Student: The target is a DUF6514 family protein from Candidatus Pseudoruminococcus, possibly one domain of it: MKHYSITVTELYDDELKQLTIYGIEYSNGERKLVITDITEDYKRLKRLVDLCNELELEVSQLNDVVEDFLSE

The starting antibody Fv is: VH: EVQLVQSGAEVKKPGESLKISCKASGYNYKFLILGWVRQMPGKGLEWMGIINLDESNTRYSPSFQGQVTISADKSISTAYLQWSSLKASDTAMYYCARETLTGYLFDYWGQGTLVTVSS VL: DIQMTQSPSSLSASVGDRVTITCQASQDIGDDLNWYQQKPGKAPKLLIYDADKLQTGVPSRFSGSGSGTDFTLTISSLQPEDIATYYCQQYYIPFFNTFGQGTKVEIK

Folding the sequences together gives this model.
Amino acid sequence: MKHYSITVTELYDDELKQLTIYGIEYSNGERKLVITDITEDYKRLKRLVDLCNELELEVSQLNDVVEDFLSE
Amino acid sequence: EVQLVQSGAEVKKPGESLKISCKASGYNYKFLILGWVRQMPGKGLEWMGIINLDESNTRYSPSFQGQVTISADKSISTAYLQWSSLKASDTAMYYCARETLTGYLFDYWGQGTLVTVSS
Amino acid sequence: DIQMTQSPSSLSASVGDRVTITCQASQDIGDDLNWYQQKPGKAPKLLIYDADKLQTGVPSRFSGSGSGTDFTLTISSLQPEDIATYYCQQYYIPFFNTFGQGTKVEIK
């Protein structure tokens, strides 16, 4: 079962430009954790989410994983 | 800088067991993924599988599922590749490499462990 | 399953020559392609990631191009230390990495 999914935030600035920013949501029915506004790079984030699901990442590690991701 | 140091070369007979190691050091990552890659003599590179060092979660290439065991000991930052019963066809160079979180690419490689299986 | 076919299987060129190596994927993989260099007796080394991005520390004579199914690694001016086998690698399908069969580059 996949516990991690992509979140999408749509923003508009004063110059009428649409900005799409992606984040990660964890949910297992008992716990939910959302980290919004991680990156504008959908492909990089999707790769991370796929990794988290495939390796069944424990949610307690999610913040560390995102921190490593942003430092890459 | 990440360094991956693998155990030394092995000469074995068919039917023997073997466990080779890859020790990681010098990393500033909180989440380290190590993969194993086989290179048979004179042949190309073959991805075998990966392990998350901290939780010991693994993912195998379908070609290697059930053929080898990948494991880890996070207390010493070490991943392992193990055979319960070696075959002559297991003769190869085996590399460990660090897999990045975002590109599924191997940016740091160990020096390799040559495994020779012959009668 | 995604097959990666490299061309040529081997080549021989002079120092200073421009060398091109191609890699063809059996399906559209976007830019999910890396290039590795393996010198004789050594571990592979990442050269190019995401089709055209140069890894830190790699000489600028190396470049990558392409998207979809056709990709090229170029060495603009071959040097003696570039004797190696070069591998492409697709990562379009997570955890089903496949490498091309390799291209051996030698100096005449």

Tutor: All structures and binding effects here are predictions, not experimental findings.

Student: Numbering sequentially along each chain, the first mutant has VH E to Q at position 55, T to Q at position 102 and G to H at position 103. What happens?

Tutor: VH E55 touches target E58 and Q61, VH T102 touches target R44, F69 and E72, and VH G103 has no steady partner. The modelled interface improves, making this the running best. VH Q55 adds a hydrogen bond to the target's E56 backbone, VH Q102 bonds to its F69 backbone, and VH H103 to its R44. These bonds probably help, as may shedding a negative charge beside acidic residues, though no edit is isolated.

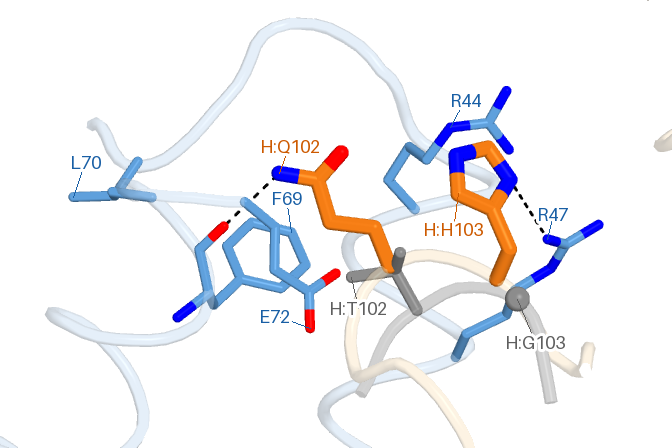
VH T to Q at position 102 and G to H at position 103 by target R44, F69 and E72, with old side chains gray, new ones orange and target residues blue. Each close-up shows one of several predicted models, with close polar atoms joined by dashes; some don't hold up in repeat predictions, and the text doesn't count them.

Student: What about VH Q to Y at position 102 and Y to F at position 104, with VL Y to D at position 91?

Tutor: VH Q102 holds target F69 and E72, VH Y104 bonds to the target's R47 backbone, and VL Y91 rests against that arginine. This mutant is inferior by the score. VL D91 gains a salt bridge to R47, but the side-chain bonds from VH 102 and 104 to the target backbone disappear, perhaps outweighing it.

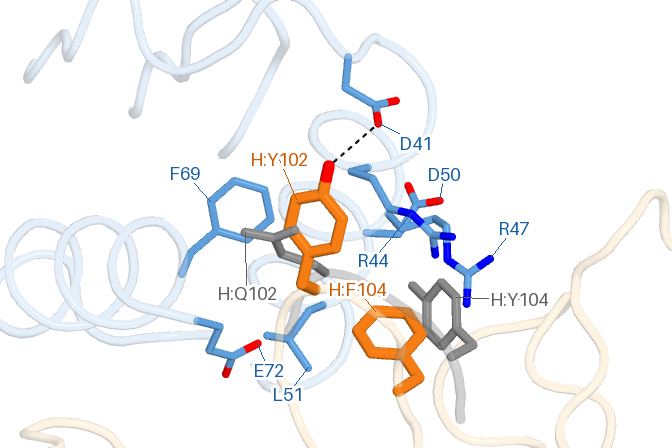
VH Q to Y at position 102 and Y to F at position 104 by target R47, F69 and E72.

Student: And VH I to E at position 50 with VL P to K at position 94?

Tutor: VH I50 lies against target L55, and VL P94 against target D50. The pair is expected to hurt badly. No reliable binding arrangement emerges, so I can only suspect the charge placed beside a leucine, or the loss of proline's rigidity.

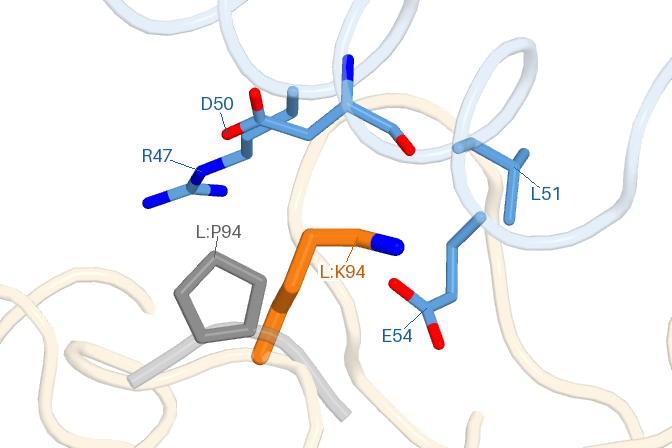
VL P to K at position 94, overlaid on the earlier pose, near target D50 and L51.

Student: Take VH S to G at position 56, T to N at position 100 and Y to M at position 104.

Tutor: VH S56 has no steady contact, VH T100 grazes target E72, and VH Y104 contacts target R47. Predicted binding is weaker. VH N100 bonds to E72 and VH M104 meets target R47 and L51, but VH L101 stops packing against target F69 and E72, a possible cause.

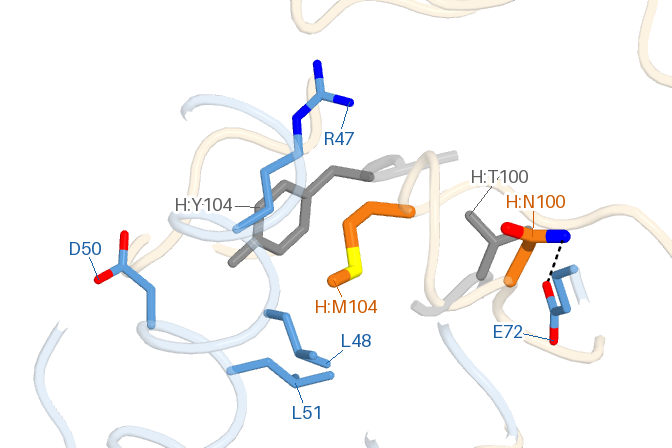
VH Y to M at position 104 and T to N at position 100 by target R47, L51 and E72.

Student: Suppose VH Y to M at position 104 comes with VH I to L at position 33 and VL F to V at position 95?

Tutor: Besides VH Y104 on target R47, we start with VH I33 on target L51 and L55, and VL F95 on target D50, L51 and E54. This combination is superior by the score and becomes the running best. VH L33 keeps L51, VL V95 meets E54 and L55, and VH M104 only brushes R47 and L51. Smaller side chains may fit this leucine patch better, but methionine also appears in the previous mutant, so it cannot claim the credit alone.

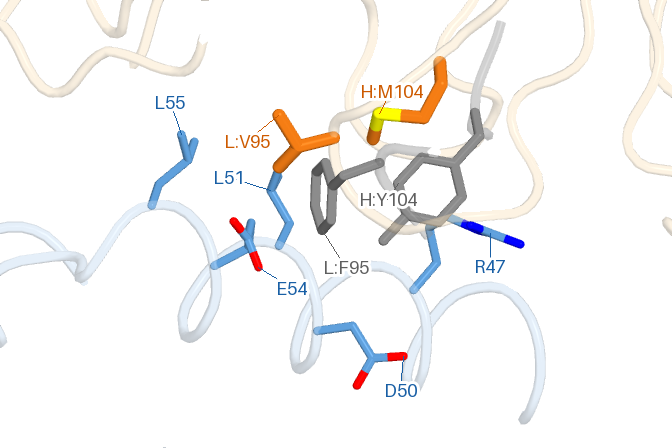
VL F to V at position 95 and VH Y to M at position 104 by target R47, L51 and L55.

Student: How do VH N to D at position 52 and VL Y to N at position 91 fare?

Tutor: VH N52 bonds to target Q61, while VL Y91 bonds to target R44 and contacts R47. The mutant is predicted to bind more tightly, and both edits join the running best. VH D52 hardly reaches Q61, and VL N91 keeps just a backbone bond to R47. The gain may be indirect, since VH K30 regains a salt bridge to target D64 and VH Y29 reaches target E72.

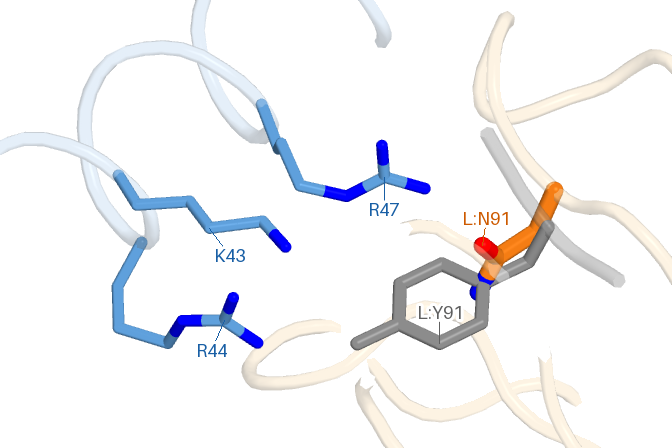
VL Y to N at position 91 by target K43, R44 and R47.

Student: What of VH N to S at position 57 and T to N at position 100?

Tutor: VH N57 touches target L55 and bonds to Q61; VH T100 skims target E72. The modelled interface deteriorates. VH S57 bonds to the L55 backbone but loses Q61, and VH N100 adds no contact. Either edit could be responsible.

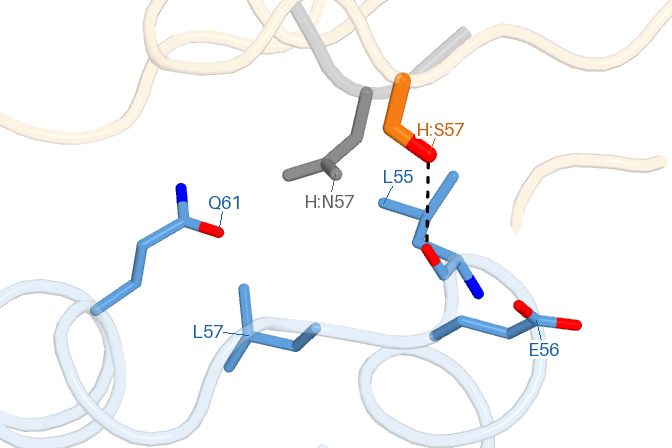
VH N to S at position 57 by target L55 and Q61.

Student: And VH Y to F at position 29, again with T to N at position 100?

Tutor: VH Y29 rests on target D68 and E72, the latter also grazed by VH T100. These edits are expected to hurt. VH F29 and N100 make only glancing contact, and VH L101 loses its backbone bond to E72. Every mutant so far with VH N100 falls behind, making it a suspect.

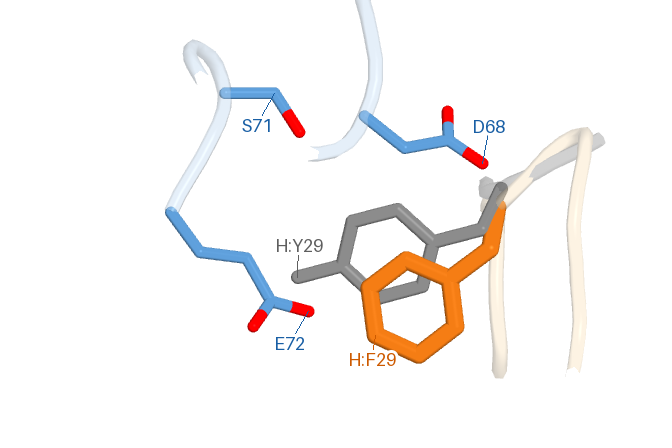
VH Y to F at position 29 by target D68 and E72.

Student: Consider VH Y to L at position 29 and M to R at position 104, with VL N to D at position 91.

Tutor: VH Y29 covers target D68 and E72, VH M104 lies on target R47 and L51, and VL N91 bonds through its backbone to R47. The result is far inferior by the score, with no trustworthy pose. An arginine facing R47 and a leucine plausibly suits neither, though that is inference.

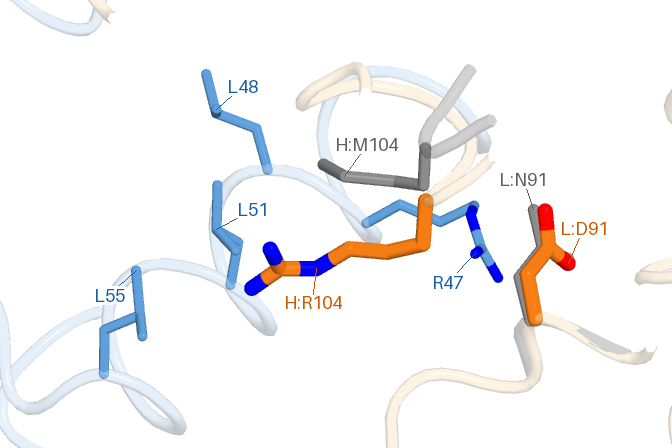
VH M to R at position 104 and VL N to D at position 91, overlaid on the earlier pose, near target R47 and L51.

Student: What follows from VH T to H at position 100 and Q to Y at position 102, plus VL P to R at position 94?

Tutor: VH T100 brushes target E72, VH Q102 bonds to target R44, F69 and E72, and VL P94 nestles against target R47, D50 and L51. The modelled interface deteriorates sharply. VH H100 bonds to E72 and VL R94 pairs with target E54, yet the packing on R47 and D50 goes. Both proline replacements accompany large losses, suggesting its shape matters.

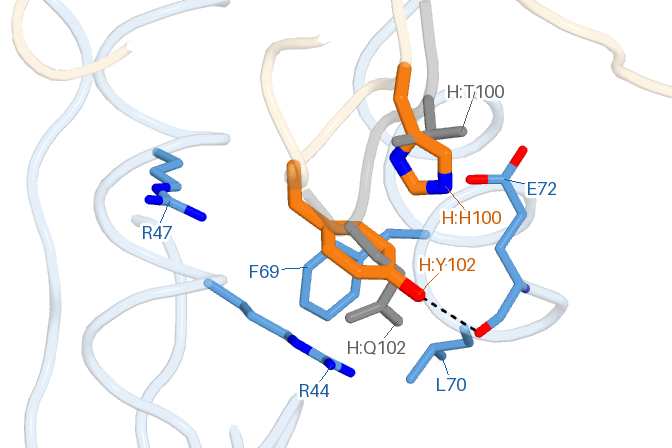
VH Q to Y at position 102 and T to H at position 100 by target R44, F69 and E72.

Student: What if VH Q to Y at position 102 accompanies VH K to N at position 30?

Tutor: VH Q102 holds target R44, F69 and E72, and VH K30 forms a salt bridge with target D64. Predicted binding is about unchanged, so the running best stays. VH N30 bonds to target D68 and VH Y102 to target D41, while VH H103 loses R44. These exchanges may cancel, and the tyrosine alone seems unlikely to explain the earlier losses.

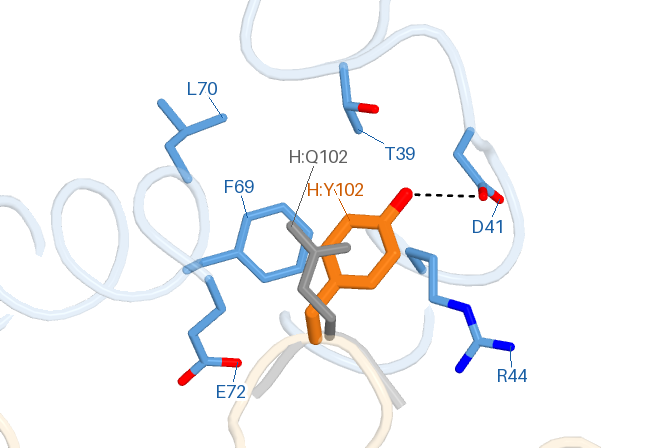
VH Q to Y at position 102 by target D41, R44, F69 and E72.

Student: How about VH Y to F at position 29 and N to S at position 57, with VL I to D at position 93?

Tutor: VH Y29 meets target D68 and E72, VH N57 meets target L55 and Q61, and VL I93 leans on target E54. This mutant is predicted to bind much more weakly. It docks differently, with VH F29 on target G29 and the other two lacking steady partners. Repulsion between the aspartate and E54 might contribute.

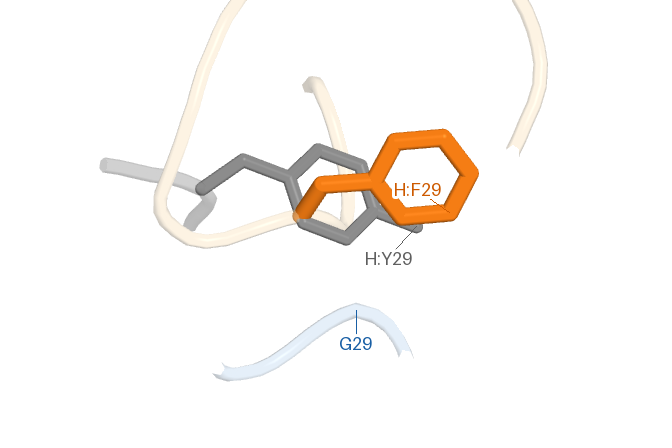
VH Y to F at position 29 by target G29, with the old binder overlaid on the new pose.

Student: And VH N to T at position 28 with Y to F at position 29?

Tutor: VH N28 grazes target D68, and VH Y29 packs against D68 and E72. The two designs are roughly level by the score. VH T28 has no steady contact and VH F29 only skims D68, while VH R59 gains salt bridges to target E54 and E56, perhaps compensating. The tyrosine's hydroxyl appears dispensable here.

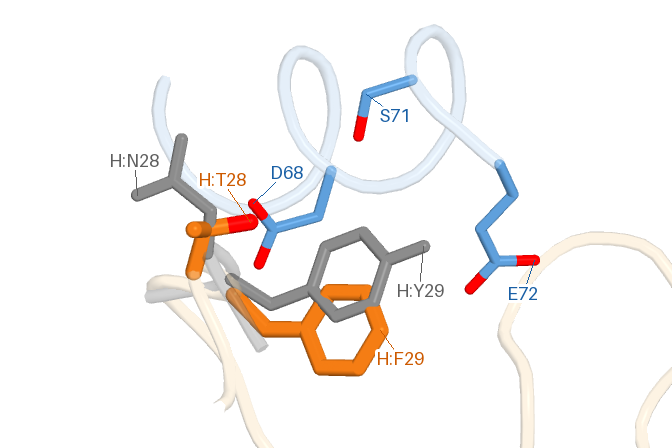
VH Y to F at position 29 and N to T at position 28 by target D68 and E72.

Student: Take VH N to M at position 57 and Q to L at position 102, with VL V to L at position 95.

Tutor: VH N57 contacts target L55 and Q61, VH Q102 target R44, F69 and E72, and VL V95 target E54 and L55. The modelled interface holds about steady, and nothing is carried forward. VH M57 packs against target L55 and E56, VL L95 adds target L51, and VH L102 keeps the backbone bonds to R44 and E72. Extra packing may offset lost side-chain hydrogen bonds.

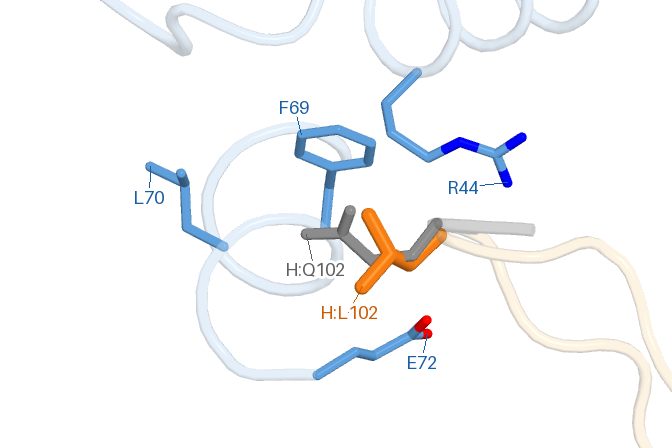
VH Q to L at position 102 by target R44, F69 and E72.

Student: What about VH L to V at position 33, with VL D to L at position 31 and Y to F at position 92?

Tutor: VH L33 sits on target L51, VL D31 pairs with target K43, and VL Y92 bonds through its backbone to target R47. Together the edits are expected to hurt. VH V33 scarcely reaches L51, and both the salt bridge and the backbone bond vanish; any of these could matter.

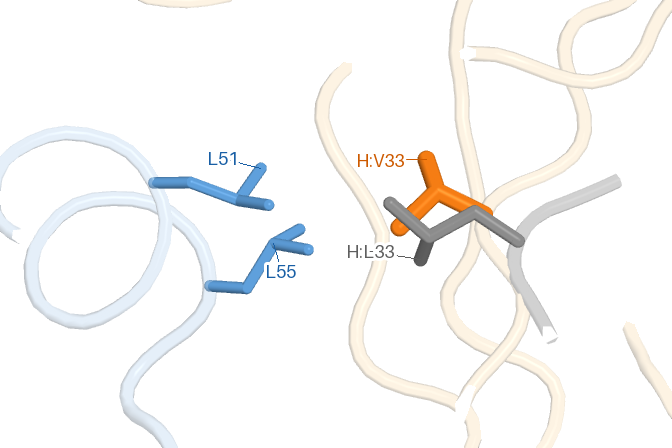
VH L to V at position 33 by target L51 and L55.

Student: Which design is best overall?

Tutor: The sixth mutant, far superior to the start by the score, with a confidently modelled interface. It carries VH L33, D52, Q55, Q102, H103 and M104, and VL N91 and V95: VH: EVQLVQSGAEVKKPGESLKISCKASGYNYKFLLLGWVRQMPGKGLEWMGIIDLDQSNTRYSPSFQGQVTISADKSISTAYLQWSSLKASDTAMYYCARETLQHMLFDYWGQGTLVTVSS VL: DIQMTQSPSSLSASVGDRVTITCQASQDIGDDLNWYQQKPGKAPKLLIYDADKLQTGVPSRFSGSGSGTDFTLTISSLQPEDIATYYCQQNYIPVFNTFGQGTKVEIK

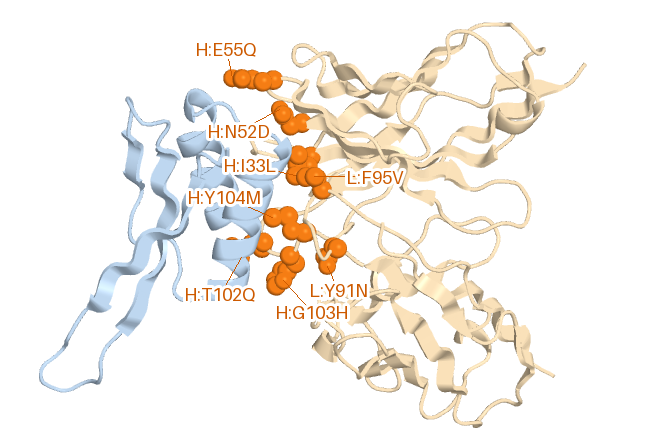
The final complex, target pale blue and binder pale orange, with side chains that differ from the start as orange spheres.

Student: So what does this target want?

Tutor: The predictions favor acidic VL D31, D32 and D50 facing its K43, R44 and R47, and moderate-sized hydrophobic residues, VH L33 and M104 with VL P94 and V95, over its L51 and L55. Neutral polar VH Q55 and N57 suit its Q61. Its stretch from D64 to E72 takes aromatic VH Y29 and F31, basic VH K30 and R98, and hydrophobic VH L101. VH 102 tolerates glutamine, tyrosine or leucine, with its backbone bonding to target R44 and E72.

With the caution that the edits all come in groups, the predictions discourage new charges at VH 50 or 104 and VL 91, 93 or 94, serine at VH 57, and replacing VH T100.